Scientist: The target is a DsrE family protein from an unclassified Caproicibacterium: MHLQVVFHVDEPEKWGLLLRNLQNLLRSSDAAAAAIEVVANGPAVSFYKVGRTDAAEHLQSLSKAGVRFCACENALRGMKISPTELLPFVQTVPSGVLELIWCQNHGFAYLKP

The starting antibody Fv, numbered sequentially along each chain, is: VH: EVQLVESGGGLIQPGGSLRLSCAASGLTVSRYHMHWVRQAPGKGLEWVSVLWYDGDTDYADSVKGRFTISRNNSKNTLYLQMNSLRAEDTAIYYCARQMNGALDSWGQGTLVTVSS VL: DIQMTQSPSSVSASVGDRVTITCRASQGIFRNLAWYQQKPGKAPQLLIYAAHYLQSGVPPRFSGSGSGTDFTLTITSLQPEDFASYYCQQDKGNQPSTFGGGTKVEIK

Predicted complex (target, then binder):
């Protein structure tokens, strides 16, 4: 089975559970070529800001393991966060909703913790 | 405004060494993954090296063991130390910043010519 | 390493033509693909990231599509400033990055 999953987080407090779920998924998918993406919108995009030392190394490790971390540009504007304030492996997408729709239209399972 | 300015290129004999510099303004080098990409005359782009923002490095197989990427944060400058140069290293060398998984800002390049 | 096979190596076209350039990755890279334009004597410029998102300032006549291994850059109405070389690049992030061999778009 080739896993394709998109995690959606829009509440900052749900990041801890999301990261635990990601870690468990990566362990269950031994050398498998899983496609894993995280889309943050709403206030959850603030988690991606440089200076959140409790998360940066963990997110970097997951990014090196192939996880795509995405931030909704509409949410960043609403939170007054410049893309240059984000951790460097974070990618912006024009609309988190459209990114989630794109993933699901292309066979990604949708998981919201 | 982001600017990346490479320098340190020139003519060198095979076996020689050069250090390239990339002075950055409008961005903080240590906050981004920074890359070197080269282009031999009349040829395509070849990725050379990355310095990940956390300090890790990766290199193309063709330069491993001979080239070293590094930075000086107080000078906001990226470096490429090139040792044991060969004729096939002749190229324009670009530094570039990664954003969104792509190289969104590039310098103008500096020419390295390795010839007897 | 992931090899990127880009085709065609060159194309002759007229202003107003539709031009299509393809890249194929030797293994799955999801959407970790970028497209660049390079004019003679200049550094490359980013056109598209994540396979299909336009970089800020890029005209909407450029579009990207694909995921997995097969990717396409399309110029829907070629303009004089679009005569240039184009490169794809994979950056999956957990291995060395690689570029396609390039496509030169020339005036017919």
């Amino acid at each position: 089975m080739h896993l394709q999953v998109v995690f959606h987080v829009d509440e900052p407090e749900k990041w801890g559970l999301l990261l635990r779920n990601l870690q468990n998924l990566l362990r269950s998918s031994d050398a498998a070529a899983a496609a894993i993406e995280v889309v943050a919108n709403g206030p959850a995009v603030s988690f991606y800001k440089v200076g959140r030392t409790d998360a940066a190394e963990h997110l970097q490790s997951l990014s090196k393991a192939g996880v795509r971390f995405c931030a909704c540009e509409n949410a960043l504007r609403g939170m007054k966060i410049s893309p240059t304030e984000l951790l460097p492996f974070v990618q912006t997408v024009p609309s988190g909703v459209l990114e989630l729709i794109w993933c699901q239209n292309h066979g990604f399972a949708y998981l919201k913790p | 405004e982001v600017q990346l300015v490479e320098s340190g290129g020139g003519l060198i004999q095979p076996g020689g060494s050069l250090r390239l510099s990339c002075a950055a303004s409008g961005l903080t080098v240590s906050r981004y993954h920074m890359h070197w990409v080269r282009q031999a005359p009349g040829k395509g782009l070849e990725w050379v090296s990355v310095l990940w923002y956390d300090g890790d490095t990766d290199y193309a197989d063709s330069v491993k063991g001979r080239f070293t990427i590094s930075r000086n944060n107080s000078k906001n400058t990226l470096y490429l130390q090139m040792n044991s140069l060969r004729a096939e290293d002749t190229a324009i060398y670009y530094c570039a910043r990664q954003m969104n998984g792509a190289l969104d800002s590039w310098g103008q390049g500096t020419l390295v010519t390795v010839s007897s | 390493d992931i090899q990127m096979t880009q085709s065609p190596s060159s194309v002759s076209a007229s202003v107003g033509d539709r031009v299509t350039i393809t890249c194929r990755a030797s293994q799955g890279i999801f959407r970790n693909l970028a497209w660049y334009q390079q004019k003679p004597g200049k550094a490359p410029q980013l056109l598209i990231y994540a396979a299909h998102y336009l970089q800020s300032g890029v005209p909407p006549r450029f579009s990207g599509s694909g995921s997995g291994t097969d990717f396409t850059l399309t110029i829907t109405s070629l303009q004089p400033e679009d005569f240039a070389s184009y490169y794809c690049q994979q950056d999956k992030g957990n291995q060395p990055s690689t570029f396609g061999g390039g496509t030169k778009v020339e005036i017919k």

Colleague: All structures and changes in binding here are computed predictions, unconfirmed by measurement.

Scientist: Tell me plainly whether light R31V is predicted to help or harm binding.

Colleague: It helps, and this variant becomes the parent. In CDR-L1, light Arg31 forms salt bridges with target Glu37 and Glu99, but also sits near the positively charged target Arg68. Valine gives up the bridges, keeps the contact with target Trp102 and rests against Arg68. Relief from charge repulsion may outweigh the lost bridges.

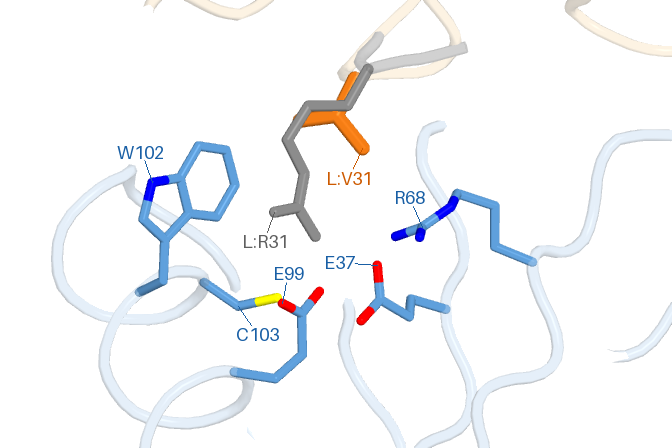
Light R31V, with the old side chain gray, the new one orange, and target residues including Glu37, Arg68, Glu99 and Trp102 blue. Here and below, any dashes link polar atoms that lie close in one sampled model; the description keeps to bonds found in a majority of the models.

Scientist: If light A50R were made, would binding suffer?

Colleague: Yes, predicted binding would suffer badly, so the parent stays. Light Ala50 in CDR-L2 only grazes target Arg68 and Gln91. Arginine gains salt bridges to target Glu37 and Glu99 and a hydrogen bond to Gln91, but brings positive charge beside Arg68, which loses its contact with light Val31 and bonds to light Asn32. Repulsion and crowding probably cost more than the new bonds repay.

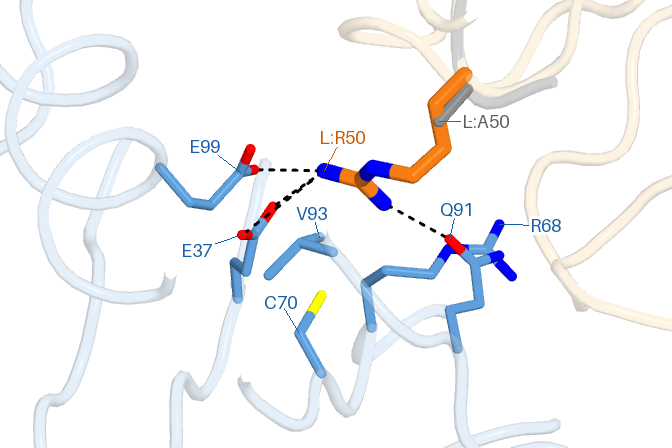
Light A50R with target Glu37, Arg68, Gln91 and Glu99.

Scientist: True or false: the light G93R variant would outperform the parent.

Colleague: False, the two are predicted to tie, and glycine stays. Light Gly93 in CDR-L3 scarcely reaches target Lys64. Arginine lies against that lysine, pairing like charges. Heavy Tyr53 and Asp54 gain hydrogen bonds to target Gln60, while heavy Trp52 loses contact with Lys64. The gains and costs may cancel.

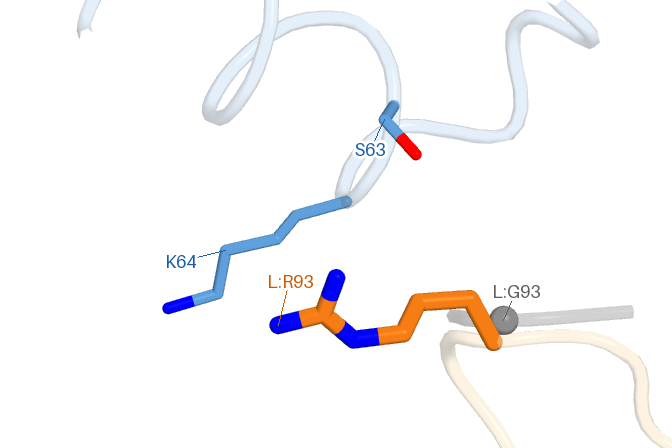
Light G93R beside target Ser63 and Lys64.

Scientist: Determine whether the heavy Y53T variant retains, exceeds or falls short of the parent's binding.

Colleague: It falls short in the prediction. Heavy Tyr53 in CDR-H2 lies across target Gln60, Pro88 and Phe89. Threonine reaches only Pro88, and heavy Trp52 comes away from target Lys64. The short side chain seems unable to cover this patch, so tyrosine stays.

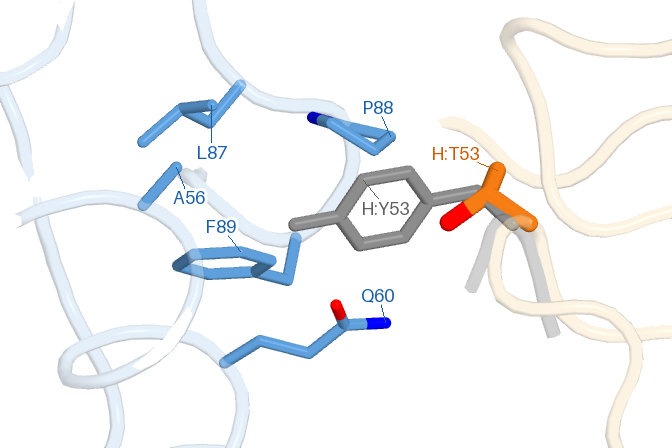
Heavy Y53T with target Gln60, Pro88 and Phe89.

Scientist: Does light H52Y reduce binding?

Colleague: Yes, it sharply reduces predicted binding and is dropped. Light His52 in CDR-L2 rests against Trp102, on a target helix. The tyrosine variant has no reliably modelled placement, so there are no new contacts to explain the loss. The larger ring may not fit, but that is a guess.

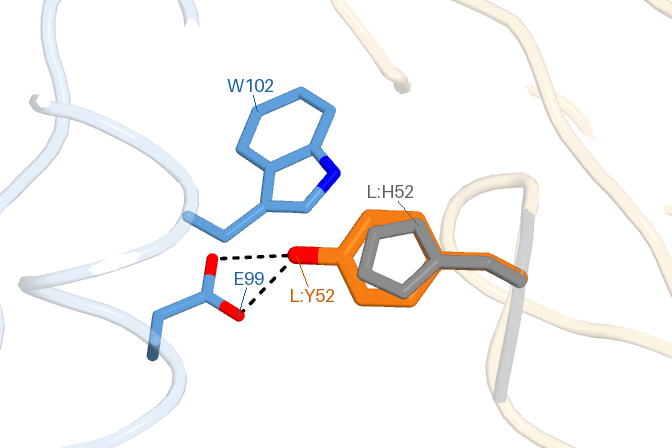
Light H52Y near target Glu99 and Trp102.

Scientist: Is light V31F an upgrade?

Colleague: No, a large predicted downgrade, and valine stays. Light Val31 sits against target Arg68 and Trp102, whereas with phenylalanine the arrangement of the complex is too uncertain to interpret. Both side chains are hydrophobic, so size or shape may be the problem.

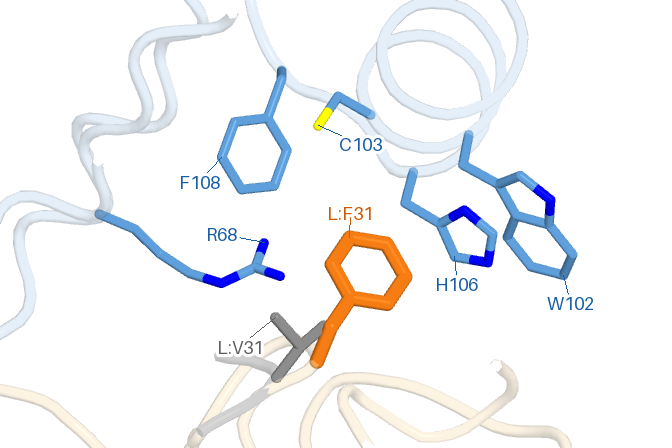
Light V31F with target Arg68, Trp102, His106 and Phe108.

Scientist: Tell me plainly whether heavy Y53N helps or harms.

Colleague: It harms predicted binding and is not kept. Asparagine touches target Pro88 and hydrogen-bonds to target Gln60, as heavy Asp54 now does too. However, the tyrosine's packing against target Gln60 and Phe89 is gone. Taken with threonine, this suggests that small polar groups cannot replace the broad face of a ring.

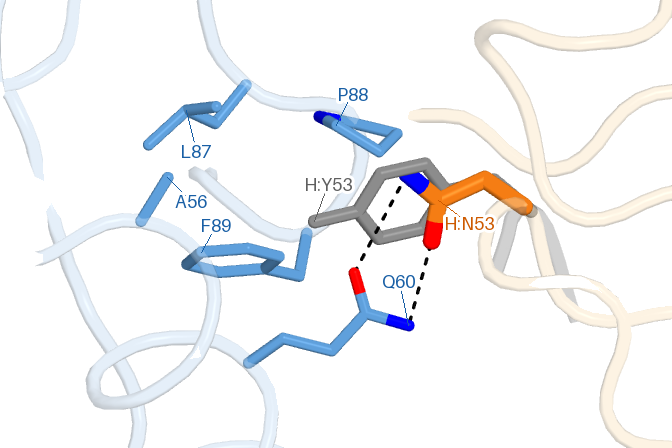
Heavy Y53N with target Gln60, Pro88 and Phe89.

Scientist: If light F30W were made, would binding suffer?

Colleague: No, predicted binding would actually improve, and this becomes the parent. Light Phe30 in CDR-L1 touches target Ala35. Tryptophan keeps that contact and extends to target Trp102, Cys103, His106 and Phe108. It also hydrogen-bonds to target Glu37, which a phenyl ring cannot do. The wider reach over a largely aromatic patch may contribute, though that does not show these contacts are required.

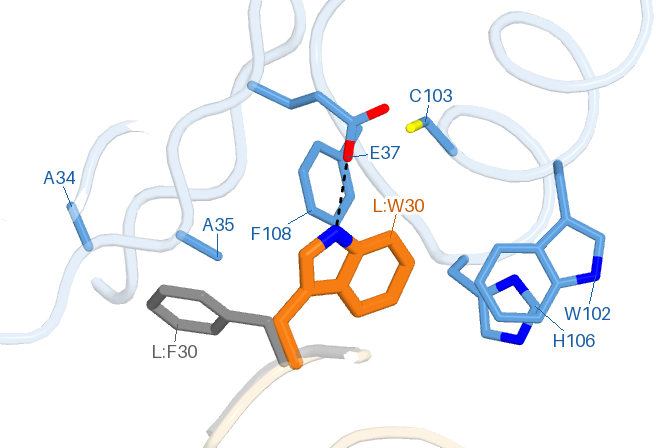
Light F30W among target Ala35, Glu37, Trp102, Cys103, His106 and Phe108.

Scientist: True or false: the heavy V29I variant would bind better than the parent.

Colleague: False, a tie is predicted, and valine stays. Neither residue makes lasting contact with the target from this CDR-H1 position. The salt bridge from heavy Asp54 to target Lys64 and the contact of light Val31 with target Trp102 both drop out, and the contacts do not explain why that costs so little.

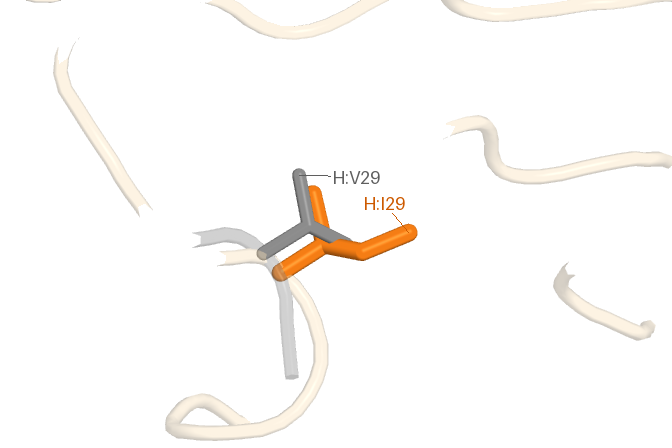
Heavy V29I, with no target residue close enough to be drawn.

Scientist: Does the light Y53G variant retain, exceed or fall short of the parent's binding?

Colleague: It is predicted to fall short, so the parent stands. Light Tyr53 in CDR-L2 covers target Val93 and Pro94 and hydrogen-bonds to target Glu99. Glycine has no side chain and holds none of these contacts. Losing both the nonpolar packing and the polar anchor probably accounts for the decline.

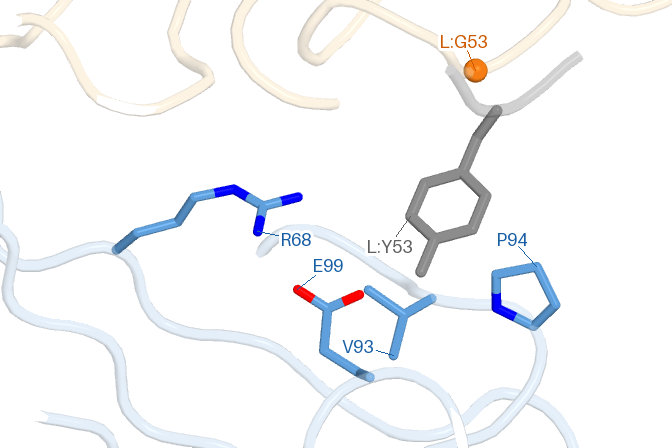
Light Y53G with target Val93, Pro94 and Glu99.

Scientist: Does light N94W reduce binding?

Colleague: No, it increases predicted binding, and this variant is the new parent. Light Asn94 in CDR-L3 touches target Ala65 and Gly66. Tryptophan instead lies along Gln60, Ser63 and Lys64 of a target helix, reaches target Phe89 and hydrogen-bonds to Ser63. Heavy Tyr53 and Asp54 gain hydrogen bonds to Gln60, although heavy Trp52 leaves Lys64 and light Trp30 leaves target Cys103. The broad ring plausibly helps by burying surface across both helix and loop.

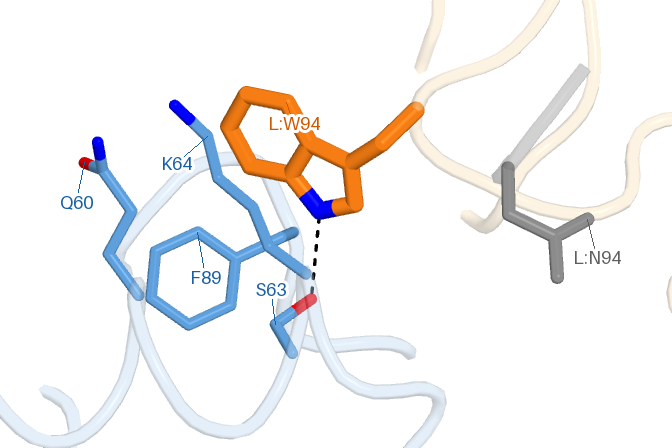
Light N94W with target Gln60, Ser63, Lys64 and Phe89, the old binder laid onto the new pose.

Scientist: Is heavy G101A an upgrade?

Colleague: No, more of a predicted sidegrade, and glycine stays. Heavy Gly101 in CDR-H3 just brushes target Gln91. Alanine's methyl group makes fuller contact, but apparently adds too little surface to matter.

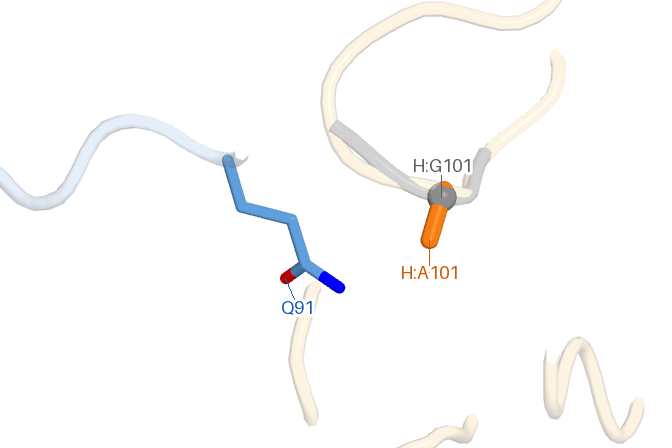
Heavy G101A beside target Gln91.

Scientist: Plainly, does light W94S help or harm?

Colleague: It harms modelled binding, so tryptophan stays. Serine only skims target Lys64, Ala65 and Gly66, giving up the ring's packing and its bond to target Ser63. The heavy chain also loses its hydrogen bonds to target Gln60 and one from Asn100 to target Thr92. Heavy Trp52 and light Trp30 recover their earlier contacts, evidently without compensating. This supports the value of a large side chain here.

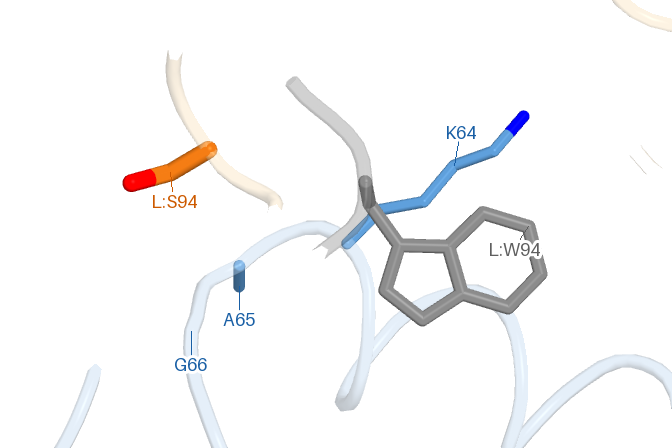
Light W94S with target Lys64, Ala65 and Gly66, the old binder laid onto the new pose.

Scientist: If light W30M were made, would binding suffer?

Colleague: No, it is expected to hold steady, though the parent keeps tryptophan. Methionine touches target Ala35 and gives up target Glu37, Trp102, His106 and Phe108. Elsewhere, heavy Arg31 gains a hydrogen bond to the backbone of target Thr84, and heavy Asn100 settles against target Thr92. Those gains may compensate, but the tie is not clearly explained, and the tryptophan's particular contacts appear dispensable.

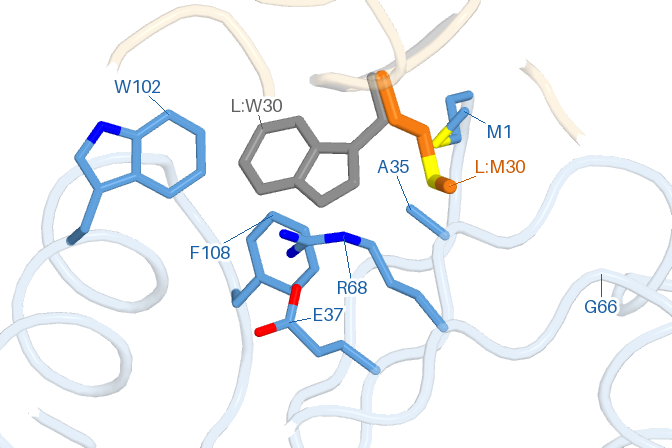
Light W30M with target Ala35, Glu37, Trp102 and Phe108.

Scientist: True or false: the heavy D54Y variant would outperform the parent.

Colleague: False, it is predicted to underperform by a wide margin and is dropped. Heavy Asp54 in CDR-H2 forms a salt bridge with target Lys64 and a hydrogen bond with target Gln60. Tyrosine leans on both and hydrogen-bonds to Lys64, while heavy Arg31 bonds to the backbone of target Thr84. The charge pairing is lost, however, and a compact acid seems to suit this spot much better than a bulky neutral ring.

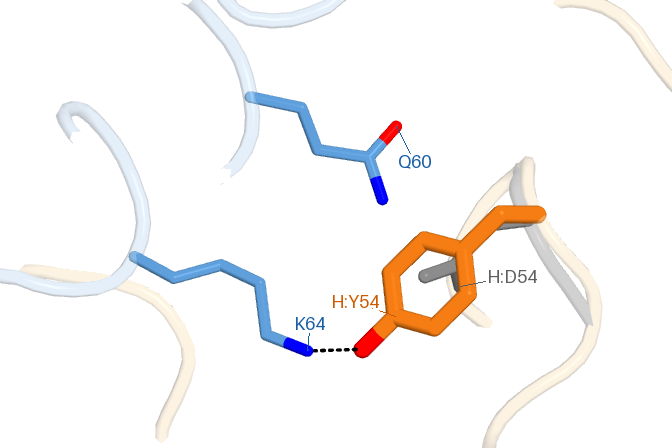
Heavy D54Y beside target Gln60 and Lys64.

Scientist: Determine whether the heavy Y53F variant retains, exceeds or falls short of the parent's binding.

Colleague: It retains it in the prediction, and the parent is unchanged. Phenylalanine loses the hydrogen bond to target Gln60 but still covers Gln60, Pro88 and Phe89. Heavy Arg31 again bonds to the backbone of target Thr84. Since threonine and asparagine both fare worse than tyrosine, the ring seems to matter more than the hydroxyl.

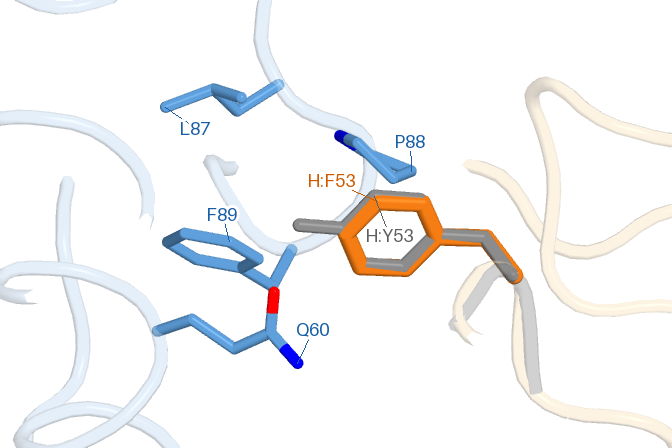
Heavy Y53F with target Gln60, Pro88 and Phe89.

Scientist: Does light Y53K reduce binding?

Colleague: Yes, it reduces computed binding, so tyrosine stays. Lysine keeps contact with target Val93 and replaces the hydrogen bond to target Glu99 with a salt bridge, but loses target Pro94. Light Trp30 also shifts toward target Ile36 and Arg68, losing its hydrogen bond to target Glu37 and its hold on Trp102 and His106. As with glycine, the missing ring is a likely cause.

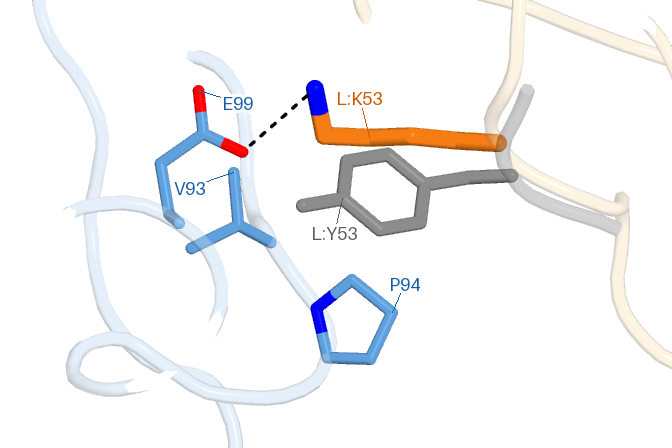
Light Y53K with target Val93, Pro94 and Glu99.

Scientist: Is light V31F an upgrade on the present parent, with light Trp30 and Trp94 in place?

Colleague: No, it is again a predicted downgrade, though a less severe one, and is not kept. Phenylalanine touches target Trp102 but loses valine's contact with target Arg68. Neighboring light Trp30 picks up target Gln4 while losing its bond to target Glu37 and its contacts with Trp102 and His106. Both results suggest that phenylalanine is too bulky here.

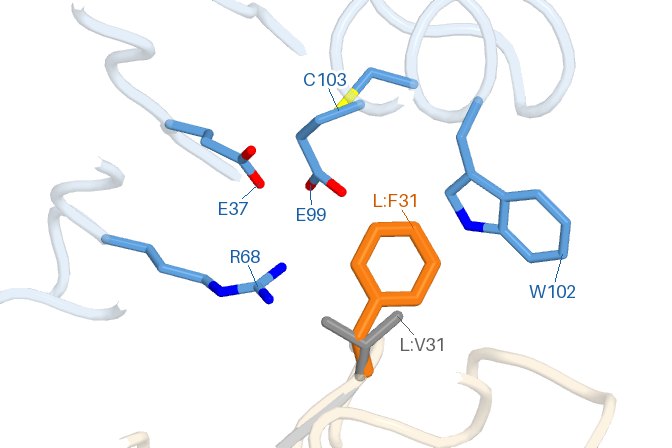
Light V31F with target Glu37, Arg68, Glu99 and Trp102.

Scientist: Which design comes out best overall?

Colleague: The one carrying light R31V, F30W and N94W. It is predicted to bind far better than the start, and its interface is modelled with confidence.

Its sequence is: VH: EVQLVESGGGLIQPGGSLRLSCAASGLTVSRYHMHWVRQAPGKGLEWVSVLWYDGDTDYADSVKGRFTISRNNSKNTLYLQMNSLRAEDTAIYYCARQMNGALDSWGQGTLVTVSS VL: DIQMTQSPSSVSASVGDRVTITCRASQGIWVNLAWYQQKPGKAPQLLIYAAHYLQSGVPPRFSGSGSGTDFTLTITSLQPEDFASYYCQQDKGWQPSTFGGGTKVEIK

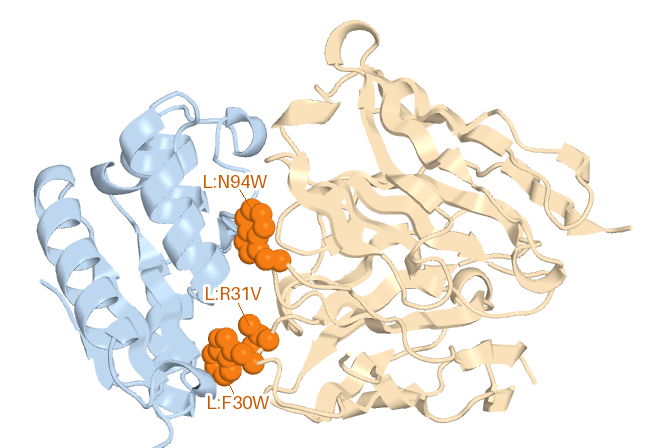
The whole final complex, with the target pale blue, the binder pale orange and the side chains that differ from the start as orange spheres.

Scientist: What does this target want from a binder?

Colleague: The predictions favor broad side chains at selected sites. Light 94 suits tryptophan, lying along target Gln60, Ser63 and Lys64. Heavy 53 takes tyrosine or phenylalanine over target Pro88 and Phe89, and light 53 prefers tyrosine against target Val93, Pro94 and Glu99. At light 30, tryptophan improves on phenylalanine, though methionine does about as well as tryptophan.

Elsewhere they favor smaller residues: valine at light 31 against target Arg68 and Trp102, alanine at light 50, histidine at light 52, and aspartate at heavy 54 facing target Lys64. Heavy Asp56, Met99 and Asn100 and light Ser67 also contact the target, but no variant tests them.

They argue against arginine near target Arg68, even when it offers salt bridges, against larger rings at light 31, light 52 and heavy 54, and against trading the rings at heavy 53, light 53 and light 94 for small side chains or, at light 53, for lysine.